# A nanobody against Cx9C motif-containing protein 4

The target is mitochondrial Cx9C motif-containing protein 4 from leotiomyceta: MPTNSLHIDVEAKPPCHPRACAIQDCLARNNYSEAKCQDAVQALYQCCQAFYQRHGNEASSPSCPQPSMLRLKLKQQDEAR

The starting design is a nanobody: DVQLVESGGGLVQPGGSLRLSCAASGRTFSTYTMGWFRQAPGKAREFVVAISTDGRTYDAVSLEGRFTISRDNAKNTVYLQINSLRPEDTAVYYCASLPPAYDGFGYLEAFYTYWGQGTLVTVSS

Computed backbone of the complex, before any changes:
Amino acid sequence: MPTNSLHIDVEAKPPCHPRACAIQDCLARNNYSEAKCQDAVQALYQCCQAFYQRHGNEASSPSCPQPSMLRLKLKQQDEAR
Amino acid sequence: DVQLVESGGGLVQPGGSLRLSCAASGRTFSTYTMGWFRQAPGKAREFVVAISTDGRTYDAVSLEGRFTISRDNAKNTVYLQINSLRPEDTAVYYCASLPPAYDGFGYLEAFYTYWGQGTLVTVSS
Repeated sequence: MPTNSLHIDVEAKPPCHPRACAIQDCLARNNYSEAKCQDAVQALYQCCQAFYQRHGNEASSPSCPQPSMLRLKLKQQDEAR
Repeated sequence: DVQLVESGGGLVQPGGSLRLSCAASGRTFSTYTMGWFRQAPGKAREFVVAISTDGRTYDAVSLEGRFTISRDNAKNTVYLQINSLRPEDTAVYYCASLPPAYDGFGYLEAFYTYWGQGTLVTVSS
């Protein structure tokens, strides 16, 4: 479960890093099955969305995909709801 | 522009084997992790295997080791050997490249930046 608020994780060093760590922990526990870790992956993408909204699409973090792919993944996430 | 072109797909019998190739253009190949993904009809695209720049490989555990990746940096080519093919392996297989800035995210398709057009593998009796 995510334990940090979004604004804390956006300001982490590097930005959103705690949510990237949560994905790696989940993958290790689940034999590297991305399907079992979708909640953690979605939480990272939400953090990366907030990061780009705050700092602009020219900013970068090694924990965040490029803005165009992030937008696609967030759209897919919304359509699955 | 970086281009990835998959080849080697086709119709195979269950239990058969197939070798796919992915030819890369440009200088991104030798510094990038390369991965294979697949998309079965009506399903989301899923991770298959990847190979890092130093030759380490990692794969989806559910595929039971039937998929082996290799790379030839001199030819800018990555290969996927598929053994013991099953009907559920029917899919379009995509090659993709992961920039070094995203090291550690090779299991997640969102971090791959360049993609091929795909090659179809059909497994049926």

Numbering is sequential along each chain, not by an antibody scheme. All structures and effects here are predicted; none is measured.

CDR3 makes nearly all the contacts. Binder Y102, F105 and F111 gather around target loop P62–P65, while L108 rests on helical target residues I23 and E34. Binder G104 hydrogen-bonds through its backbone to target Q24, and E109 forms a salt bridge with target K73. Binder Y107 and framework V61 touch target Y32 and N31, respectively.

## CDR3 positions 109–111 and CDR1

The A110G mutant should bind much less tightly than the running best, here the starting design. Binder A110 packs against target Y45, P65 and K73, and without its methyl group no reliable binding pose emerges. Lost packing or added flexibility may matter in this setting.

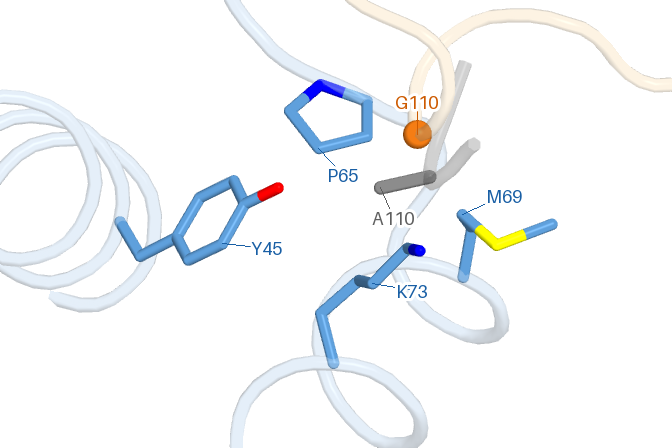
A110G near target Y45, P65, M69 and K73, with the old side chain gray, the new orange and the target blue. Dashes in these pictures mark polar contacts in a single prediction; some don't hold up in repeat predictions, and the text doesn't count them.

If the binder undergoes F29I, the complex is predicted to form about as readily. Neither side chain at this CDR1 position holds a target contact. Elsewhere, binder L108 reaches target V41, A110 trades target Y45 for M69, and E109 stops packing on target K73.

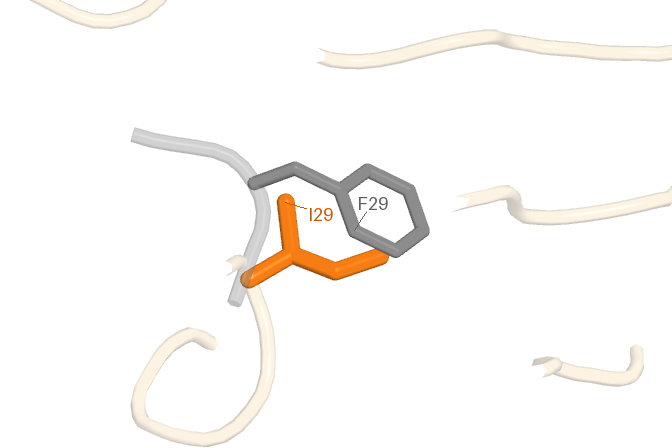
F29I, with no target residue close enough to draw.

The F111L mutant's modelled affinity is far lower. Binder F111 lies against target S63, C64 and P65, whereas leucine yields no dependable pose. A broad, flat ring probably covers this loop better than a branched chain.

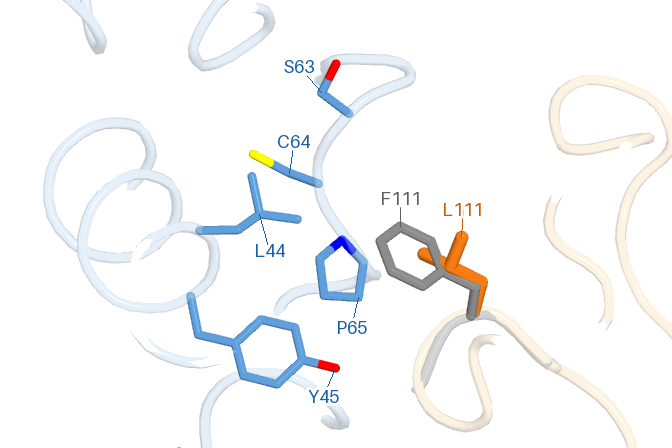
F111L laid onto the earlier pose, near target L44, Y45 and S63–P65.

Where E109R is made, predicted affinity drops steeply. Arginine replaces the salt bridge to target K73 with a likely repulsion between positive charges, and the pose becomes uncertain.

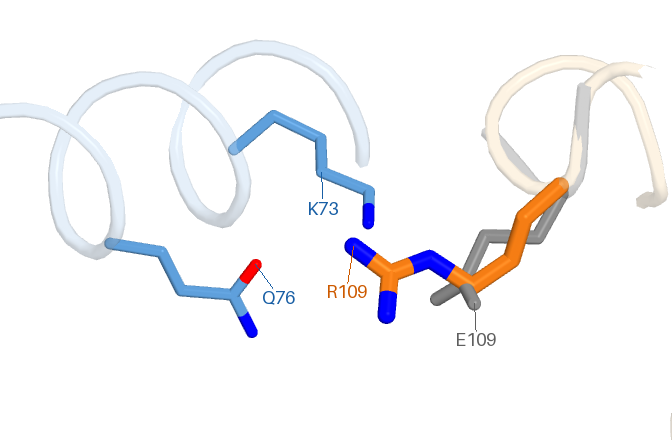
E109R laid onto the earlier pose, near target K73 and Q76.

## CDR3 across the loop and helices

In the presence of Y102F/F105R/L108F/F111Y, predicted binding is greatly diminished. No convincing pose remains. Binder 102 loses the hydroxyl that could hydrogen-bond to the target C64 backbone, and 105 brings charge to target A20 and S63, but no single mutation can be blamed.

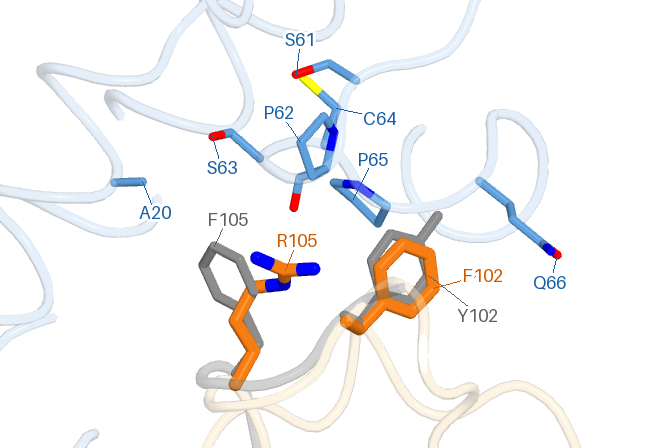
F105R and Y102F laid onto the earlier pose, near target A20 and S61–Q66.

If D54E/G104R/L108I/A110G is tested, it should come out far ahead of the running best. Binder I108 keeps target I23 and E34 and adds L27 and V41, a largely greasy patch suited to isoleucine. R104 retains the backbone bond to target Q24, G110 only grazes the target, and E54 in CDR2 makes no lasting contact. Binder T113 now meets target Q66, and E109 gains a backbone hydrogen bond to target E34 despite their like charges.

No mutation earns the credit alone, and A110G, harmful by itself, evidently depends on context. All four are carried forward.

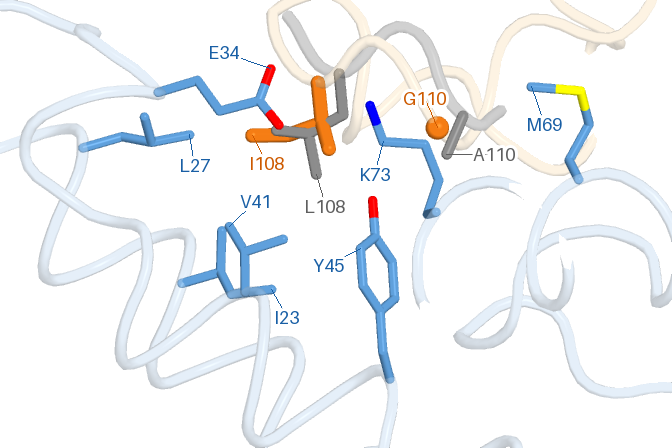
L108I and A110G near target I23, L27, E34, V41, Y45, M69 and K73.

The Y102F/I108H/G110I/F111T mutant should bind far less tightly than this new running best. It has no trustworthy pose. Polar side chains replace binder I108 on the helical patch and F111 at target L44 and S63–P65, while 102 loses its hydroxyl and 110 gains bulk. Any of these could contribute.

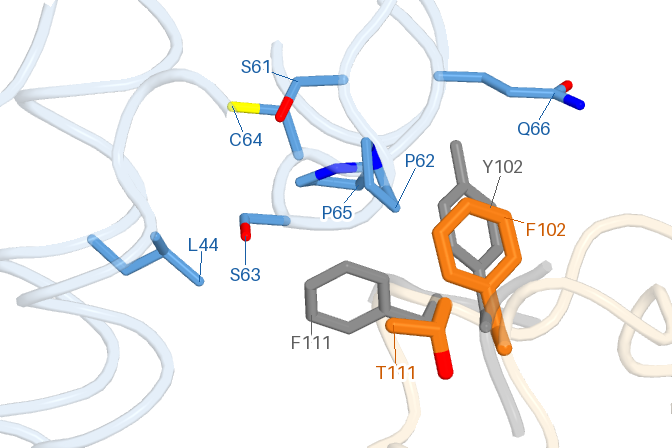
Y102F and F111T laid onto the earlier pose, near target L44 and S61–Q66.

With Y102R/R104N/E109D/Y112L, the complex is expected to form much less readily. The pose is again unresolved. Arginine removes the ring that binder Y102 lays on target P62 and C64–Q66, a plausible cost, though inseparable from the other changes.

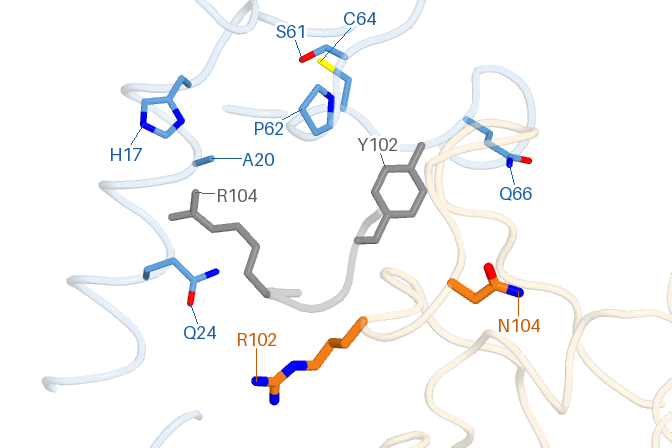
Y102R and R104N laid onto the earlier pose, near target H17, A20, Q24, P62 and C64.

The computed affinity of R104K/I108F/E109D/T113R is about the same as the running best's. Binder K104 keeps the backbone bond to target Q24, and F108 covers the same patch as isoleucine. D109 preserves the salt bridge to target K73 but leaves E34, while R113 only brushes target Q66. Conserved chemistry probably explains the tolerance, although neighboring contacts shift. These mutations are not kept.

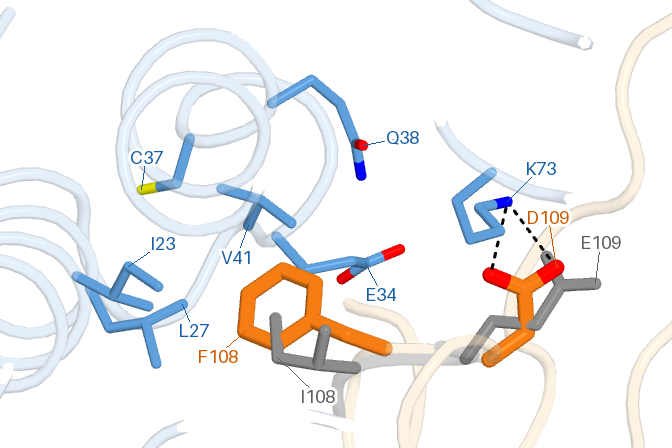
I108F and E109D near target I23, L27, E34, V41 and K73.

Where A101T/Y102S/F105L/F111L is made, modelled affinity falls sharply. The binder adopts a different pose: S102 hydrogen-bonds to target E34, and L111 moves to target A20, I23 and Q24. All three rings that held the target's P62–P65 loop are gone, which may explain the move.

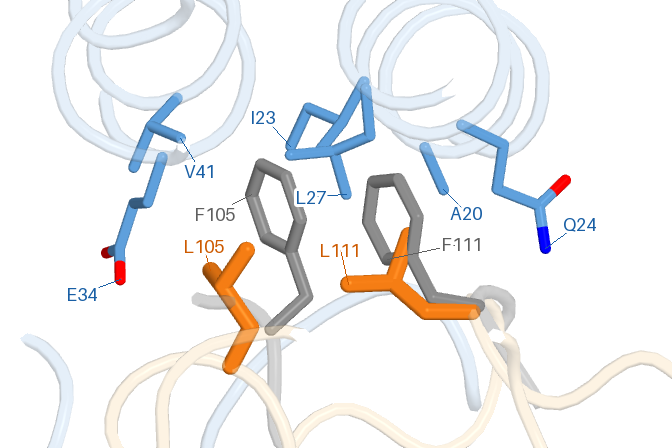
F111L and F105L, with the old binder laid onto the new pose, near target A20, I23, Q24, L27, E34 and V41.

## The middle of CDR3

In the presence of G106V, predicted binding is enhanced. Neither glycine nor valine steadily touches the target, so contacts do not explain the gain. Valine may restrict CDR3 to a useful shape. G106V joins the running best.

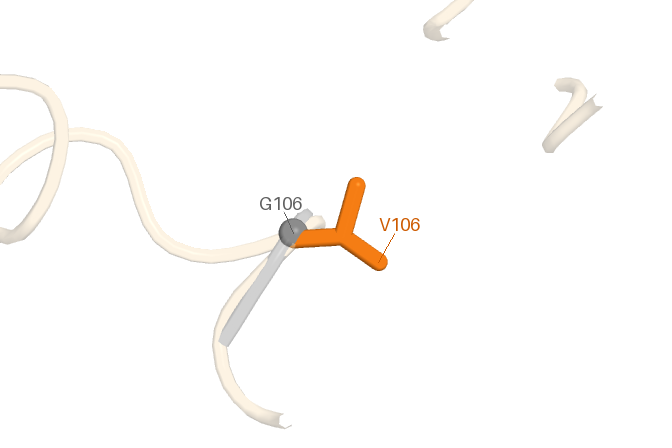
G106V, with no target residue close enough to draw.

If R104T/F105I/Y107D/I108S is tested, it should finish far behind the running best. The pose changes, with binder T104 on target A20 and I105 on target P62. D107 gives up tyrosine's packing on target Y32, and S108 loses the helical patch. Stripping so much hydrophobic surface probably undermines the original fit.

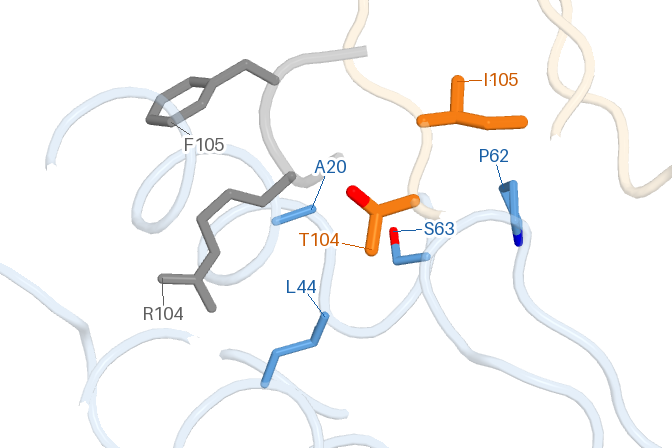
F105I and R104T, with the old binder laid onto the new pose, near target A20, L44, P62 and S63.

## The flanks of CDR3 and the helical contacts

The Y102W mutant should bind much less tightly. In the running best, binder Y102 packs on target P62, C64, P65 and Q66 and hydrogen-bonds to the C64 and Q66 backbones. Tryptophan keeps only the bond to C64, suggesting that its larger ring fits this loop poorly.

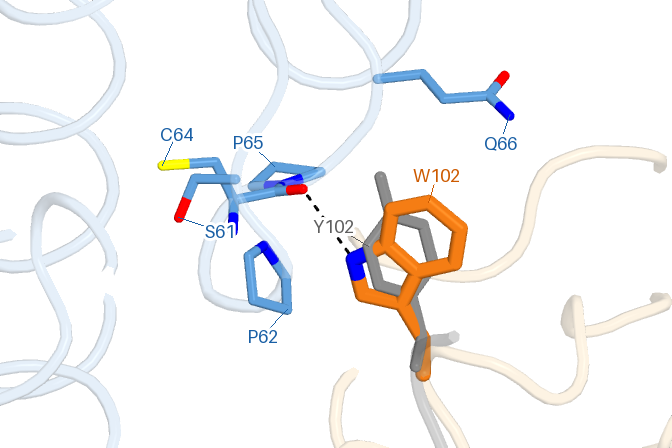
Y102W near target S61, P62 and C64–Q66.

If the binder undergoes Y112L, the complex is predicted to form far less readily. Binder Y112 only skims target M69, yet leucine leaves no reliable pose. That faint contact hardly explains the loss; the tyrosine may instead support CDR3's shape. This mutation could also account for the earlier Y102R/R104N/E109D/Y112L result.

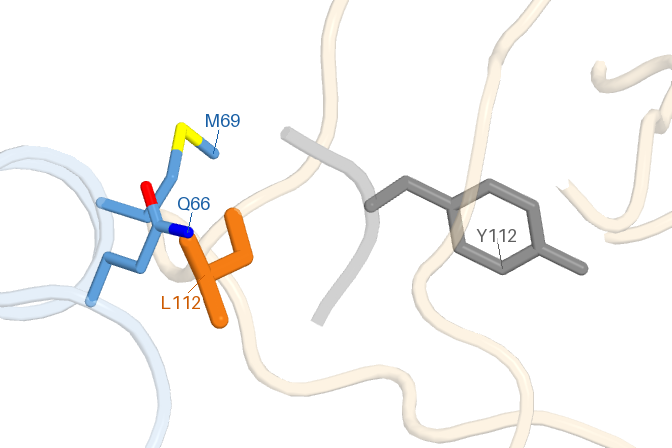
Y112L laid onto the earlier pose, near target Q66 and M69.

The A101K mutant's predicted affinity is essentially unchanged. Both side chains make only glancing contact with target P62, so lysine presumably has room but little to gain. Alanine stays.

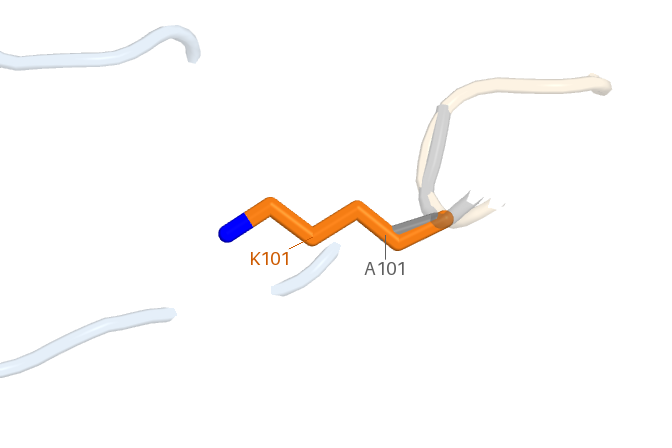
A101K, with no target residue close enough to draw.

Where E109Y is made, computed affinity falls a long way. Tyrosine keeps the backbone bond to target E34, packs on K73 and hydrogen-bonds to K73 and Q76. However, the salt bridge disappears, as does binder Y102's packing on target Q66. Neutral contacts apparently cannot replace the charge that glutamate and aspartate supply.

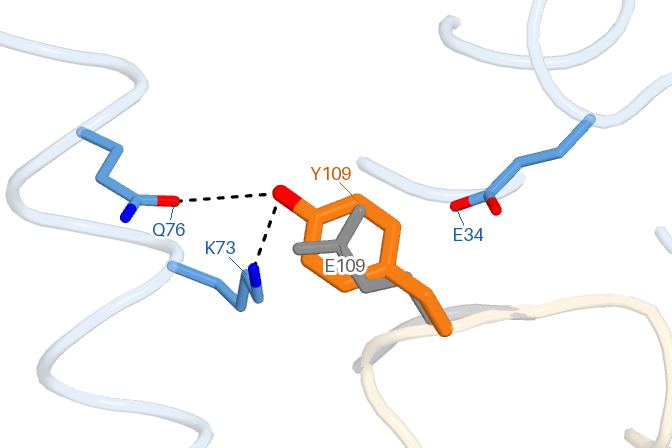
E109Y near target E34, K73 and Q76.

In the presence of I108Y, modelled binding is greatly diminished. Binder I108 sits on target I23, L27, E34 and V41, while tyrosine gives no credible pose. Phenylalanine fitted here alongside other mutations, so the hydroxyl's extra length or polarity is a likelier problem than the ring.

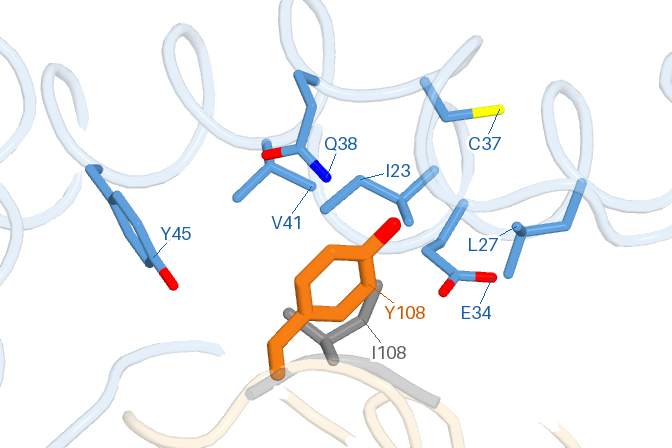
I108Y laid onto the earlier pose, near target I23, L27, E34, C37, Q38, V41 and Y45.

## The whole interface

The best design carries D54E/G104R/G106V/L108I/A110G and is predicted to bind far better than the start, in a confidently modelled pose: DVQLVESGGGLVQPGGSLRLSCAASGRTFSTYTMGWFRQAPGKAREFVVAISTEGRTYDAVSLEGRFTISRDNAKNTVYLQINSLRPEDTAVYYCASLPPAYDRFVYIEGFYTYWGQGTLVTVSS

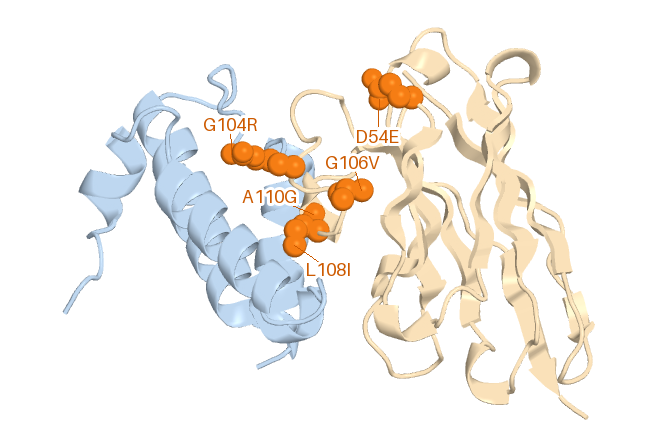
The final complex, with the target pale blue, the binder pale orange and the changed side chains as orange spheres.

The predictions favor aromatic rings against the target's P62–Q66 loop: tyrosine at binder 102, for packing and backbone hydrogen bonds, and phenylalanine at 111. Binder F105 and Y107 also carry contacts, although neither is changed alone.

On target I23, L27 and V41, they favor a nonpolar residue at binder 108, with isoleucine best supported. Opposite target K73, they favor an acid at 109. Binder 104 bonds to target Q24 through its backbone and accepts arginine or lysine. V106 and Y112 are favored despite little or no contact, while G110 is supported only with its accompanying mutations.

The changes to avoid, by these predictions, are tryptophan at 102, tyrosine at 108, loss of negative charge at 109, and leucine at 111 or 112.